# Tuning a minibinder against a Sphingomonadales MPN domain-containing protein

Target, the MPN domain-containing protein: MRLAIPAGVPTPSTAGTQSGQRNHMHLNAMLLYLREQIFAHGGGNEHLHAIFLDADRGFLADRRIVSGNGTALALRMRALFTMALQIGSRSLIVAHNHPSGDCRPSVHDIAATRRMAAIAAALDIELLDHIIITPDRAYSMRAGGDL

Starting binder, 93 residues: DFLFLLRVLIEIVRKRAKEVRSPGKSKFLIRLLRALMSNSSNPEFKRAARKIIKLLARLESASEEEREEFFKELEEKMEELREEVYEEREEEQ

The predicted pose of the binder on its target:
């Protein structure tokens, strides 16, 4: 059975094809799920999806993160942490899409990711990864060294 | 530790399976389970996942009256699958 997601992810830390494939096996299945959640609402707008985990990285919930007037990643950060605290989350995986189809992070994406990690840590929450997703590619902030 | 992602994905499948109301949703969960099977060398996990795939395929045509019974059976099989994933983690530690 072949259900492998194309791995168009730019991973500058990948040392070899065989090693990179093993490290991405479960990540590829997670990307399949995240793409379904994010693109169910269309790729023309930026959507943020969060997976909330407990202290043992057990699954608690996942949610699309919306805010009233804000479309910027920074504004949705308040909503993210409000939900994380209400749910009792201790670790997070977050993902958002770029409508442009380019999964490379902007300077603003990197800065927001690092701020998100700092806020999470102050709340005793670990940001495990922030992933930028397009229909056929993804960028992991953790794998890319930006987190 | 990528094994925690497997555990997370299994719980996601469990939750989403209860929400299936259209053929597109069951087909997606089947694709997800098959991706998880291709990443596993555990034959008990694969056997359990195949049973769940069969149930999901039948859920597409279930009436509302049939859905409660299908969800009960699905939950039992999902628990078996969940136990296989958690037992594998304990043995590897």
């Amino acid at each position: 059975m072949r259900l492998a997601i194309p791995a168009g992810v730019p991973t500058p830390s990948t040392a070899g094809t065989q090693s990179g494939q093993r490290n991405h096996m479960h990540l590829n299945a997670m990307l399949l799920y995240l793409r379904e959640q994010i693109f169910a609402h269309g790729g023309g707008n930026e959507h943020l999806h969060a997976i909330f985990l407990d202290a043992d990285r057990g699954f608690l919930a996942d949610r699309r993160i919306v805010s009233g007037n804000g479309t910027a990643l920074a504004l949705r950060m308040r909503a993210l942490f409000t939900m994380a605290l209400q749910i009792g989350s201790r670790s997070l995986i977050v993902a958002h899409n770029h409508p442009s189809g380019d999964c490379r992070p902007s300077v603003h994406d990197i800065a927001a990711t690092r701020r998100m990690a700092a806020i999470a840590a102050a709340l005793d929450i670990e940001l495990l990864d922030h992933i930028i997703i397009t229909p056929d590619r993804a960028y992991s902030m953790r794998a890319g060294g930006d987190l | 530790d990528f094994l925690f992602l497997l555990r997370v994905l299994i719980e996601i499948v469990r939750k989403r399976a209860k929400e299936v109301r259209s053929p597109g949703k069951s087909k997606f969960l089947i694709r997800l389970l098959r991706a998880l099977m291709s990443n596993s060398s555990n034959p008990e996990f694969k056997r359990a996942a195949r049973k769940i795939i069969k149930l999901l395929a039948r859920l597409e045509s279930a009436s509302e009256e049939e859905r409660e019974e299908f969800f009960k059976e699905l939950e039992e099989k999902m628990e078996e699958l969940r136990e296989e994933v958690y037992e594998e983690r304990e043995e590897e530690q």

The site was a helical stretch of the target from Arg22 to Glu36, together with strand residues Ile51, Leu53, Asp62 and Ile93 and loop residues Arg57, Phe59 and Leu128. The binder met it mainly with its first two helices. Every structure and binding effect described here was computed rather than measured.

Each candidate carried one substitution in the working design, the best sequence so far, and was compared with it.

## I12V

Ile12, in the binder's first helix, packed against the target's Tyr33 and Phe59. With I12V, the predicted interaction lost a great deal of strength. Valine still reached both rings, but it is one carbon shorter and probably filled the space between them less well.

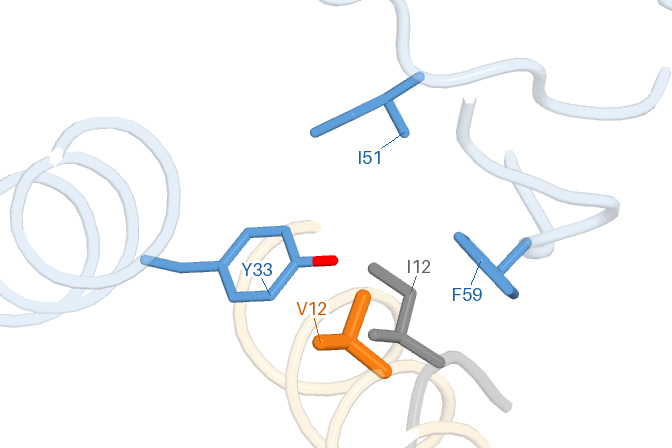
I12V near the target's Tyr33, Ile51 and Phe59, with the old side chain gray, the new one orange and target residues blue. These views use one predicted model apiece and draw its polar contacts as dashes; the text counts only contacts that most of the models share.

## R34L

Arg34, in the binder's second helix, had no steady contact with the target. R34L rendered the binder far less potent in the prediction, and no reliable bound arrangement emerged. The contacts did not explain this.

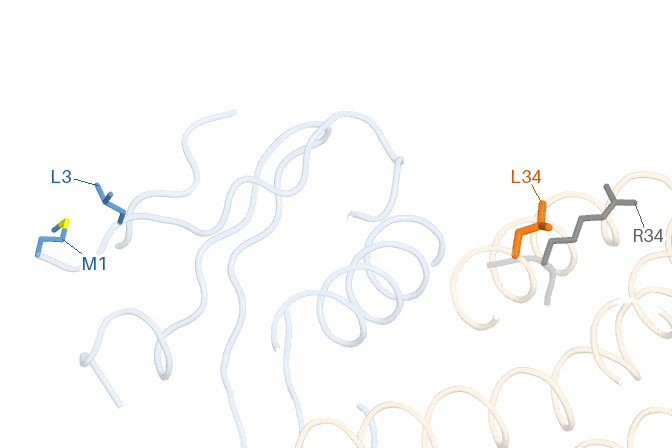
R34L with the target's Met1 and Leu3.

## F4L

Binder Phe4, early in the first helix, lay against the target's Arg57, Ile93 and Leu128. For predicted binding, F4L was strongly detrimental. Leucine kept only Arg57, suggesting that the broad ring was needed to reach the two hydrophobic residues.

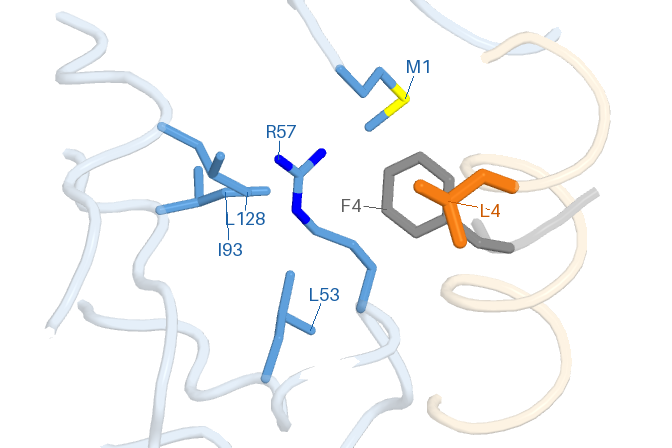
F4L with the target's Leu53, Arg57, Ile93 and Leu128.

## E11Y

Glu11, in the binder's first helix, rested on the target's Phe59. The computed effect of E11Y on binding was sharply negative. The complex could not be modelled with confidence; a bulky ring may have been hard to fit beside Phe59.

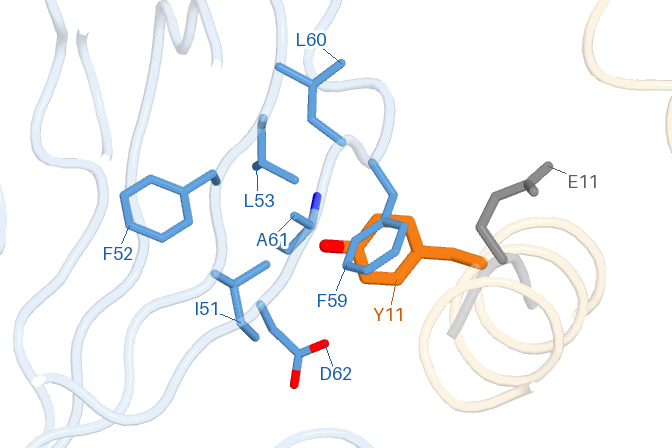
E11Y, overlaid on the working design's pose, near the target's Ile51, Leu53, Phe59 and Asp62.

## I12M

Methionine next replaced binder Ile12 against the target's Tyr33 and Phe59. Under I12M, the modelled interface became neither stronger nor weaker. Met12 kept both rings and also reached Met30, Ile51 and Asp62.

Nearby, binder Lys15 traded its packing on Phe59 for a hydrogen bond to the Asp62 backbone, while binder Arg16 gained packing on Tyr33 and a hydrogen bond to the target's Gln37. The flexible chain apparently fitted, but the extra contacts brought no net gain, and isoleucine stayed.

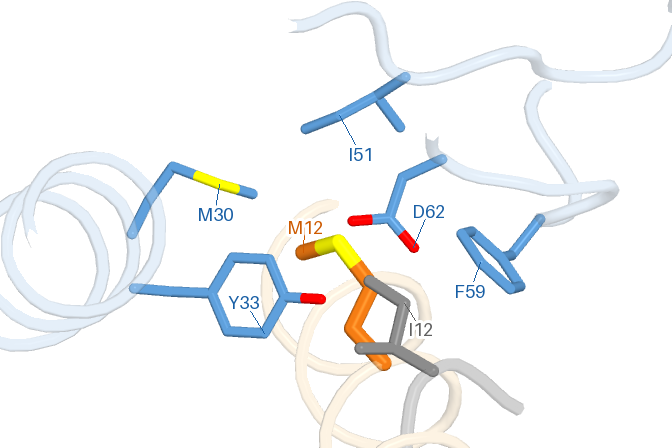
I12M among the target's Met30, Tyr33, Ile51, Phe59 and Asp62.

## I12W

Tryptophan took the same binder position, where isoleucine touched the target's Tyr33 and Phe59. The I12W variant's predicted interaction was much weaker than the working design's, with no dependable placement on the target. The rigid indole was probably too large for a space that had accepted methionine.

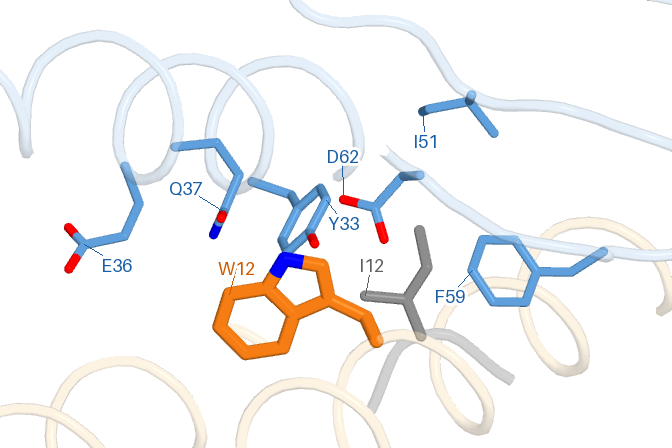
I12W, overlaid on the working design's pose, near the target's Tyr33, Ile51, Phe59 and Asp62.

## L9Q

Leu9, in the binder's first helix, packed on the target's Ala29 and Met30. L9Q made the binder much less potent by prediction, leaving its position on the target uncertain. Burying a polar amide against these nonpolar side chains would likely cost hydrogen bonds to water without replacing them.

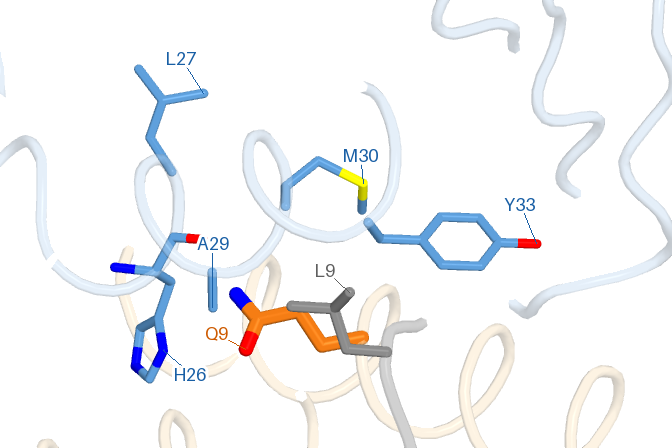
L9Q, overlaid on the working design's pose, near the target's His26, Ala29, Met30 and Tyr33.

## F2I

Phe2, in the loop before the binder's first helix, touched the target's Asn23 and His26. For computed binding, I found F2I detrimental. Isoleucine held His26 but lost Asn23, and its branched, nonpolar side chain may have been a poor match for this polar edge.

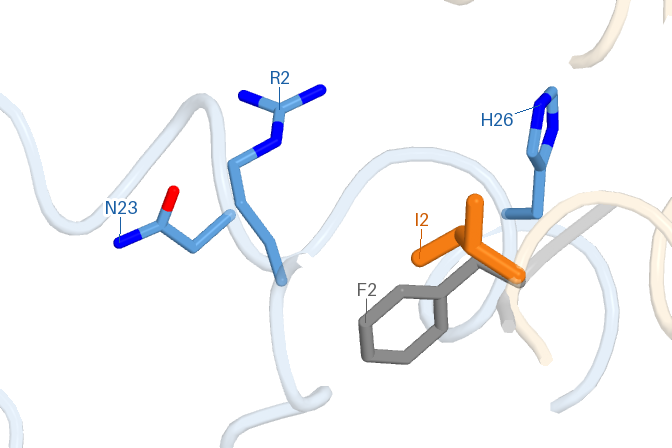
F2I with the target's Arg2, Asn23 and His26.

## F4Q

Glutamine replaced the binder's Phe4 ring, which covered the target's Arg57, Ile93 and Leu128. The predicted effect of F4Q was strongly negative, and no convincing complex formed. A polar side chain presumably offered little to Ile93 and Leu128.

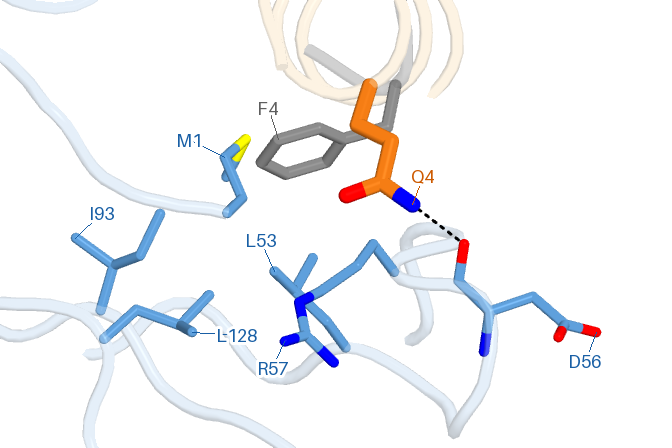
F4Q with the target's Leu53, Arg57, Ile93 and Leu128.

## F4M

Methionine was also tried in place of binder Phe4, against the target's Arg57, Ile93 and Leu128. Under F4M, the modelled interface became far weaker. Like leucine, methionine retained only Arg57, and a new contact between binder Arg31 and target Leu32 did not compensate. Greasiness alone seemed insufficient without the ring's size and shape.

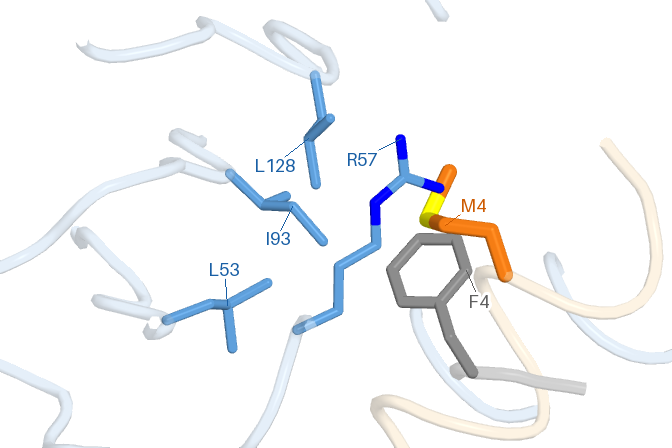
F4M with the target's Leu53, Arg57, Ile93 and Leu128.

## I12Y

Tyrosine replaced binder Ile12 beside the target's Tyr33 and Phe59. With I12Y, the predicted interaction lost much of its strength, and the binder could not be placed reliably. As with tryptophan, an aromatic ring probably crowded the space.

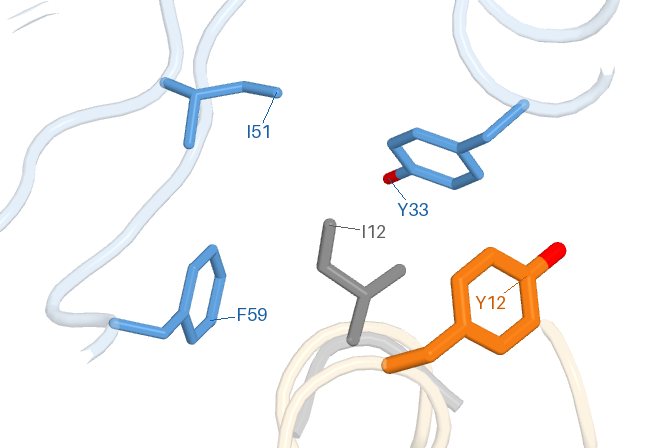
I12Y, overlaid on the working design's pose, near the target's Tyr33, Ile51 and Phe59.

## A35N

Ala35, in the binder's second helix, only grazed the target's Ala29 and Leu32. A35N rendered the binder more potent in the prediction and entered the working design. Asn35 packed on Ala29, so the longer side chain may have closed a small gap; no hydrogen bond to the target appeared to account for the gain.

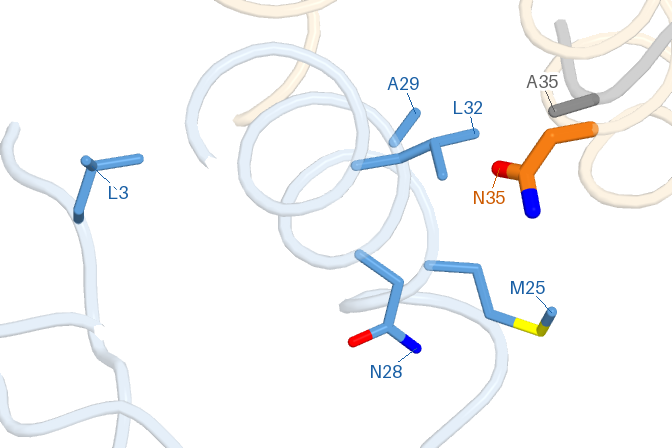
A35N with the target's Met25, Asn28, Ala29 and Leu32.

## I12V with Asn35 in place

Valine was tried again for binder Ile12, which still packed on the target's Tyr33 and Phe59. For predicted binding, I12V was severely detrimental here too. Val12 touched both rings, but binder Val8 lost its contact with Phe59, consistent with looser packing around the shorter side chain.

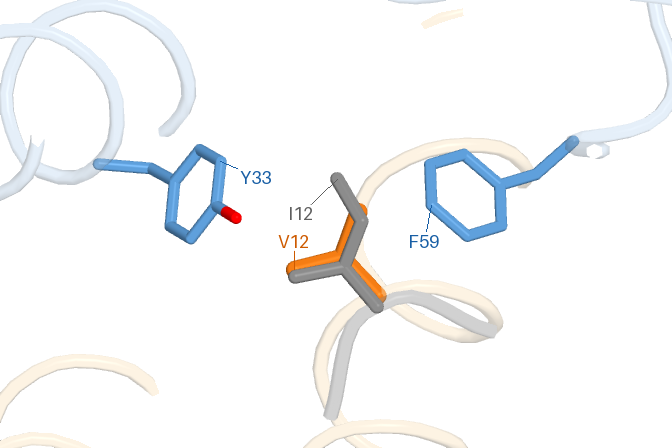
I12V with the target's Tyr33 and Phe59.

## R31I

Arg31, in the binder's second helix, lightly brushed the target's Leu32 and Glu36. The computed effect of R31I was neutral, and arginine was kept. Isoleucine made only a glancing contact with target Leu32, so neither side chain seemed to contribute much.

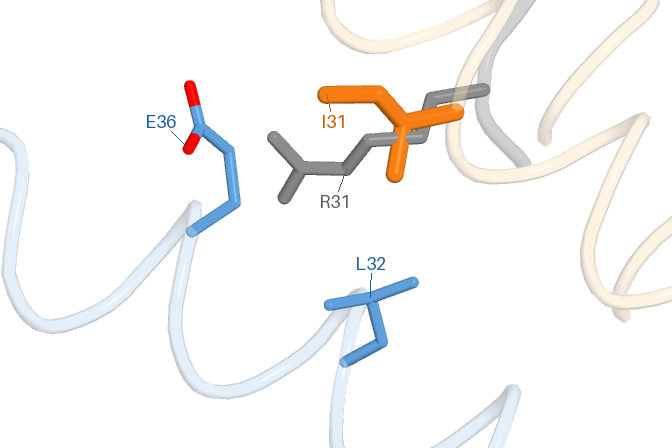
R31I with the target's Leu32 and Glu36.

## F2K

In the working design, binder Phe2 now packed only on the target's Asn23. Under F2K, the modelled interface became stronger, and the substitution was carried forward. Lys2 sat near the target's Arg22, a pairing of like charges that could not explain the gain.

Binder Phe4, however, picked up packing on the target's Ile93. Lysine may have suited this polar edge better than phenylalanine or isoleucine, letting the start of the helix settle.

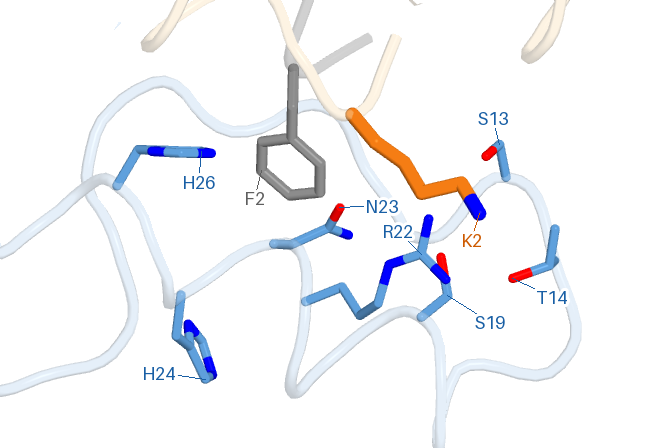
F2K with the target's Arg22, Asn23, His24 and His26.

## R7E

Arg7, in the binder's first helix, had initially hydrogen-bonded to the backbone of the target's Asp56 but had no steady contact in the working design. The R7E variant's predicted interaction was far weaker. Glu7 made no lasting contact either, although binder Glu92 gained a salt bridge to target Arg22. The contacts left the loss unexplained, though charge reversal could have disturbed longer-range electrostatics.

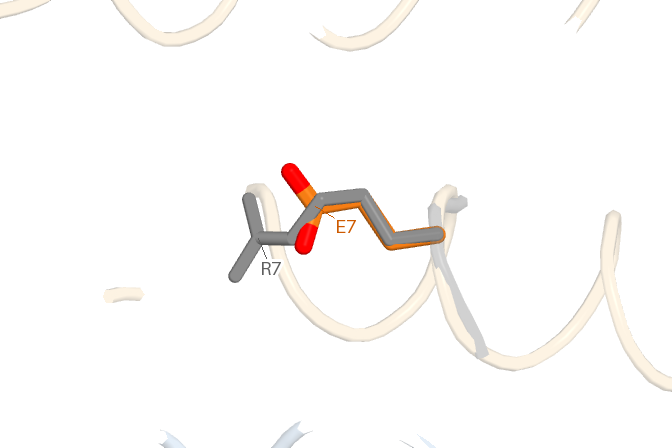
R7E, with no target residue close enough to be drawn.

## The final design

The best design combined A35N and F2K: DKLFLLRVLIEIVRKRAKEVRSPGKSKFLIRLLRNLMSNSSNPEFKRAARKIIKLLARLESASEEEREEFFKELEEKMEELREEVYEEREEEQ

It was predicted to bind far better than the starting binder, with a confidently modelled interface.

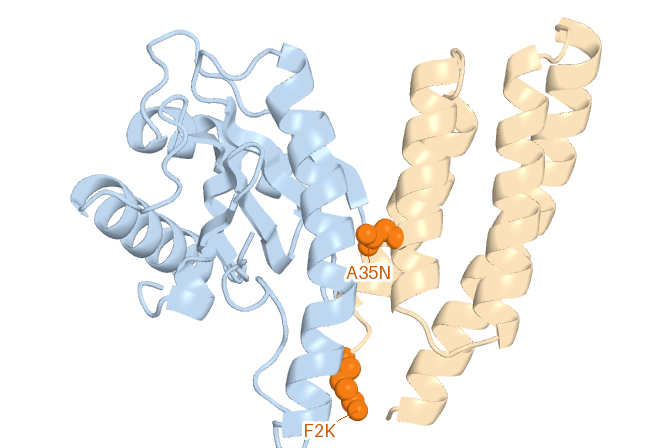
The whole final complex, with the target pale blue, the binder pale orange and side chains that differ from the start as orange spheres.

## What this target wants from a binder

The predictions favored a nonpolar face on the binder's first helix. Position 4 needed phenylalanine against the target's Arg57, Ile93 and Leu128, and position 9 preferred leucine to glutamine against Ala29 and Met30. Position 12 took isoleucine or methionine against Tyr33 and Phe59, while valine seemed too small and aromatics too large.

Other binder contacts went untested but persisted: Leu5 and Leu6 on His26, Val8 on Met30, Leu53 and Phe59, and Arg16 bonding to Tyr33 and Asp62. On the second helix, Phe28, Leu32, Leu36 and Asn39 lined the target's helix from Met25 to Glu36.

The predicted gains came at the margins, from asparagine at binder position 35 and lysine at position 2. The predictions argued against isoleucine at 2, tyrosine at 11, glutamate at 7 and leucine at 34, the last two showing that a residue without steady target contacts was not necessarily free to change.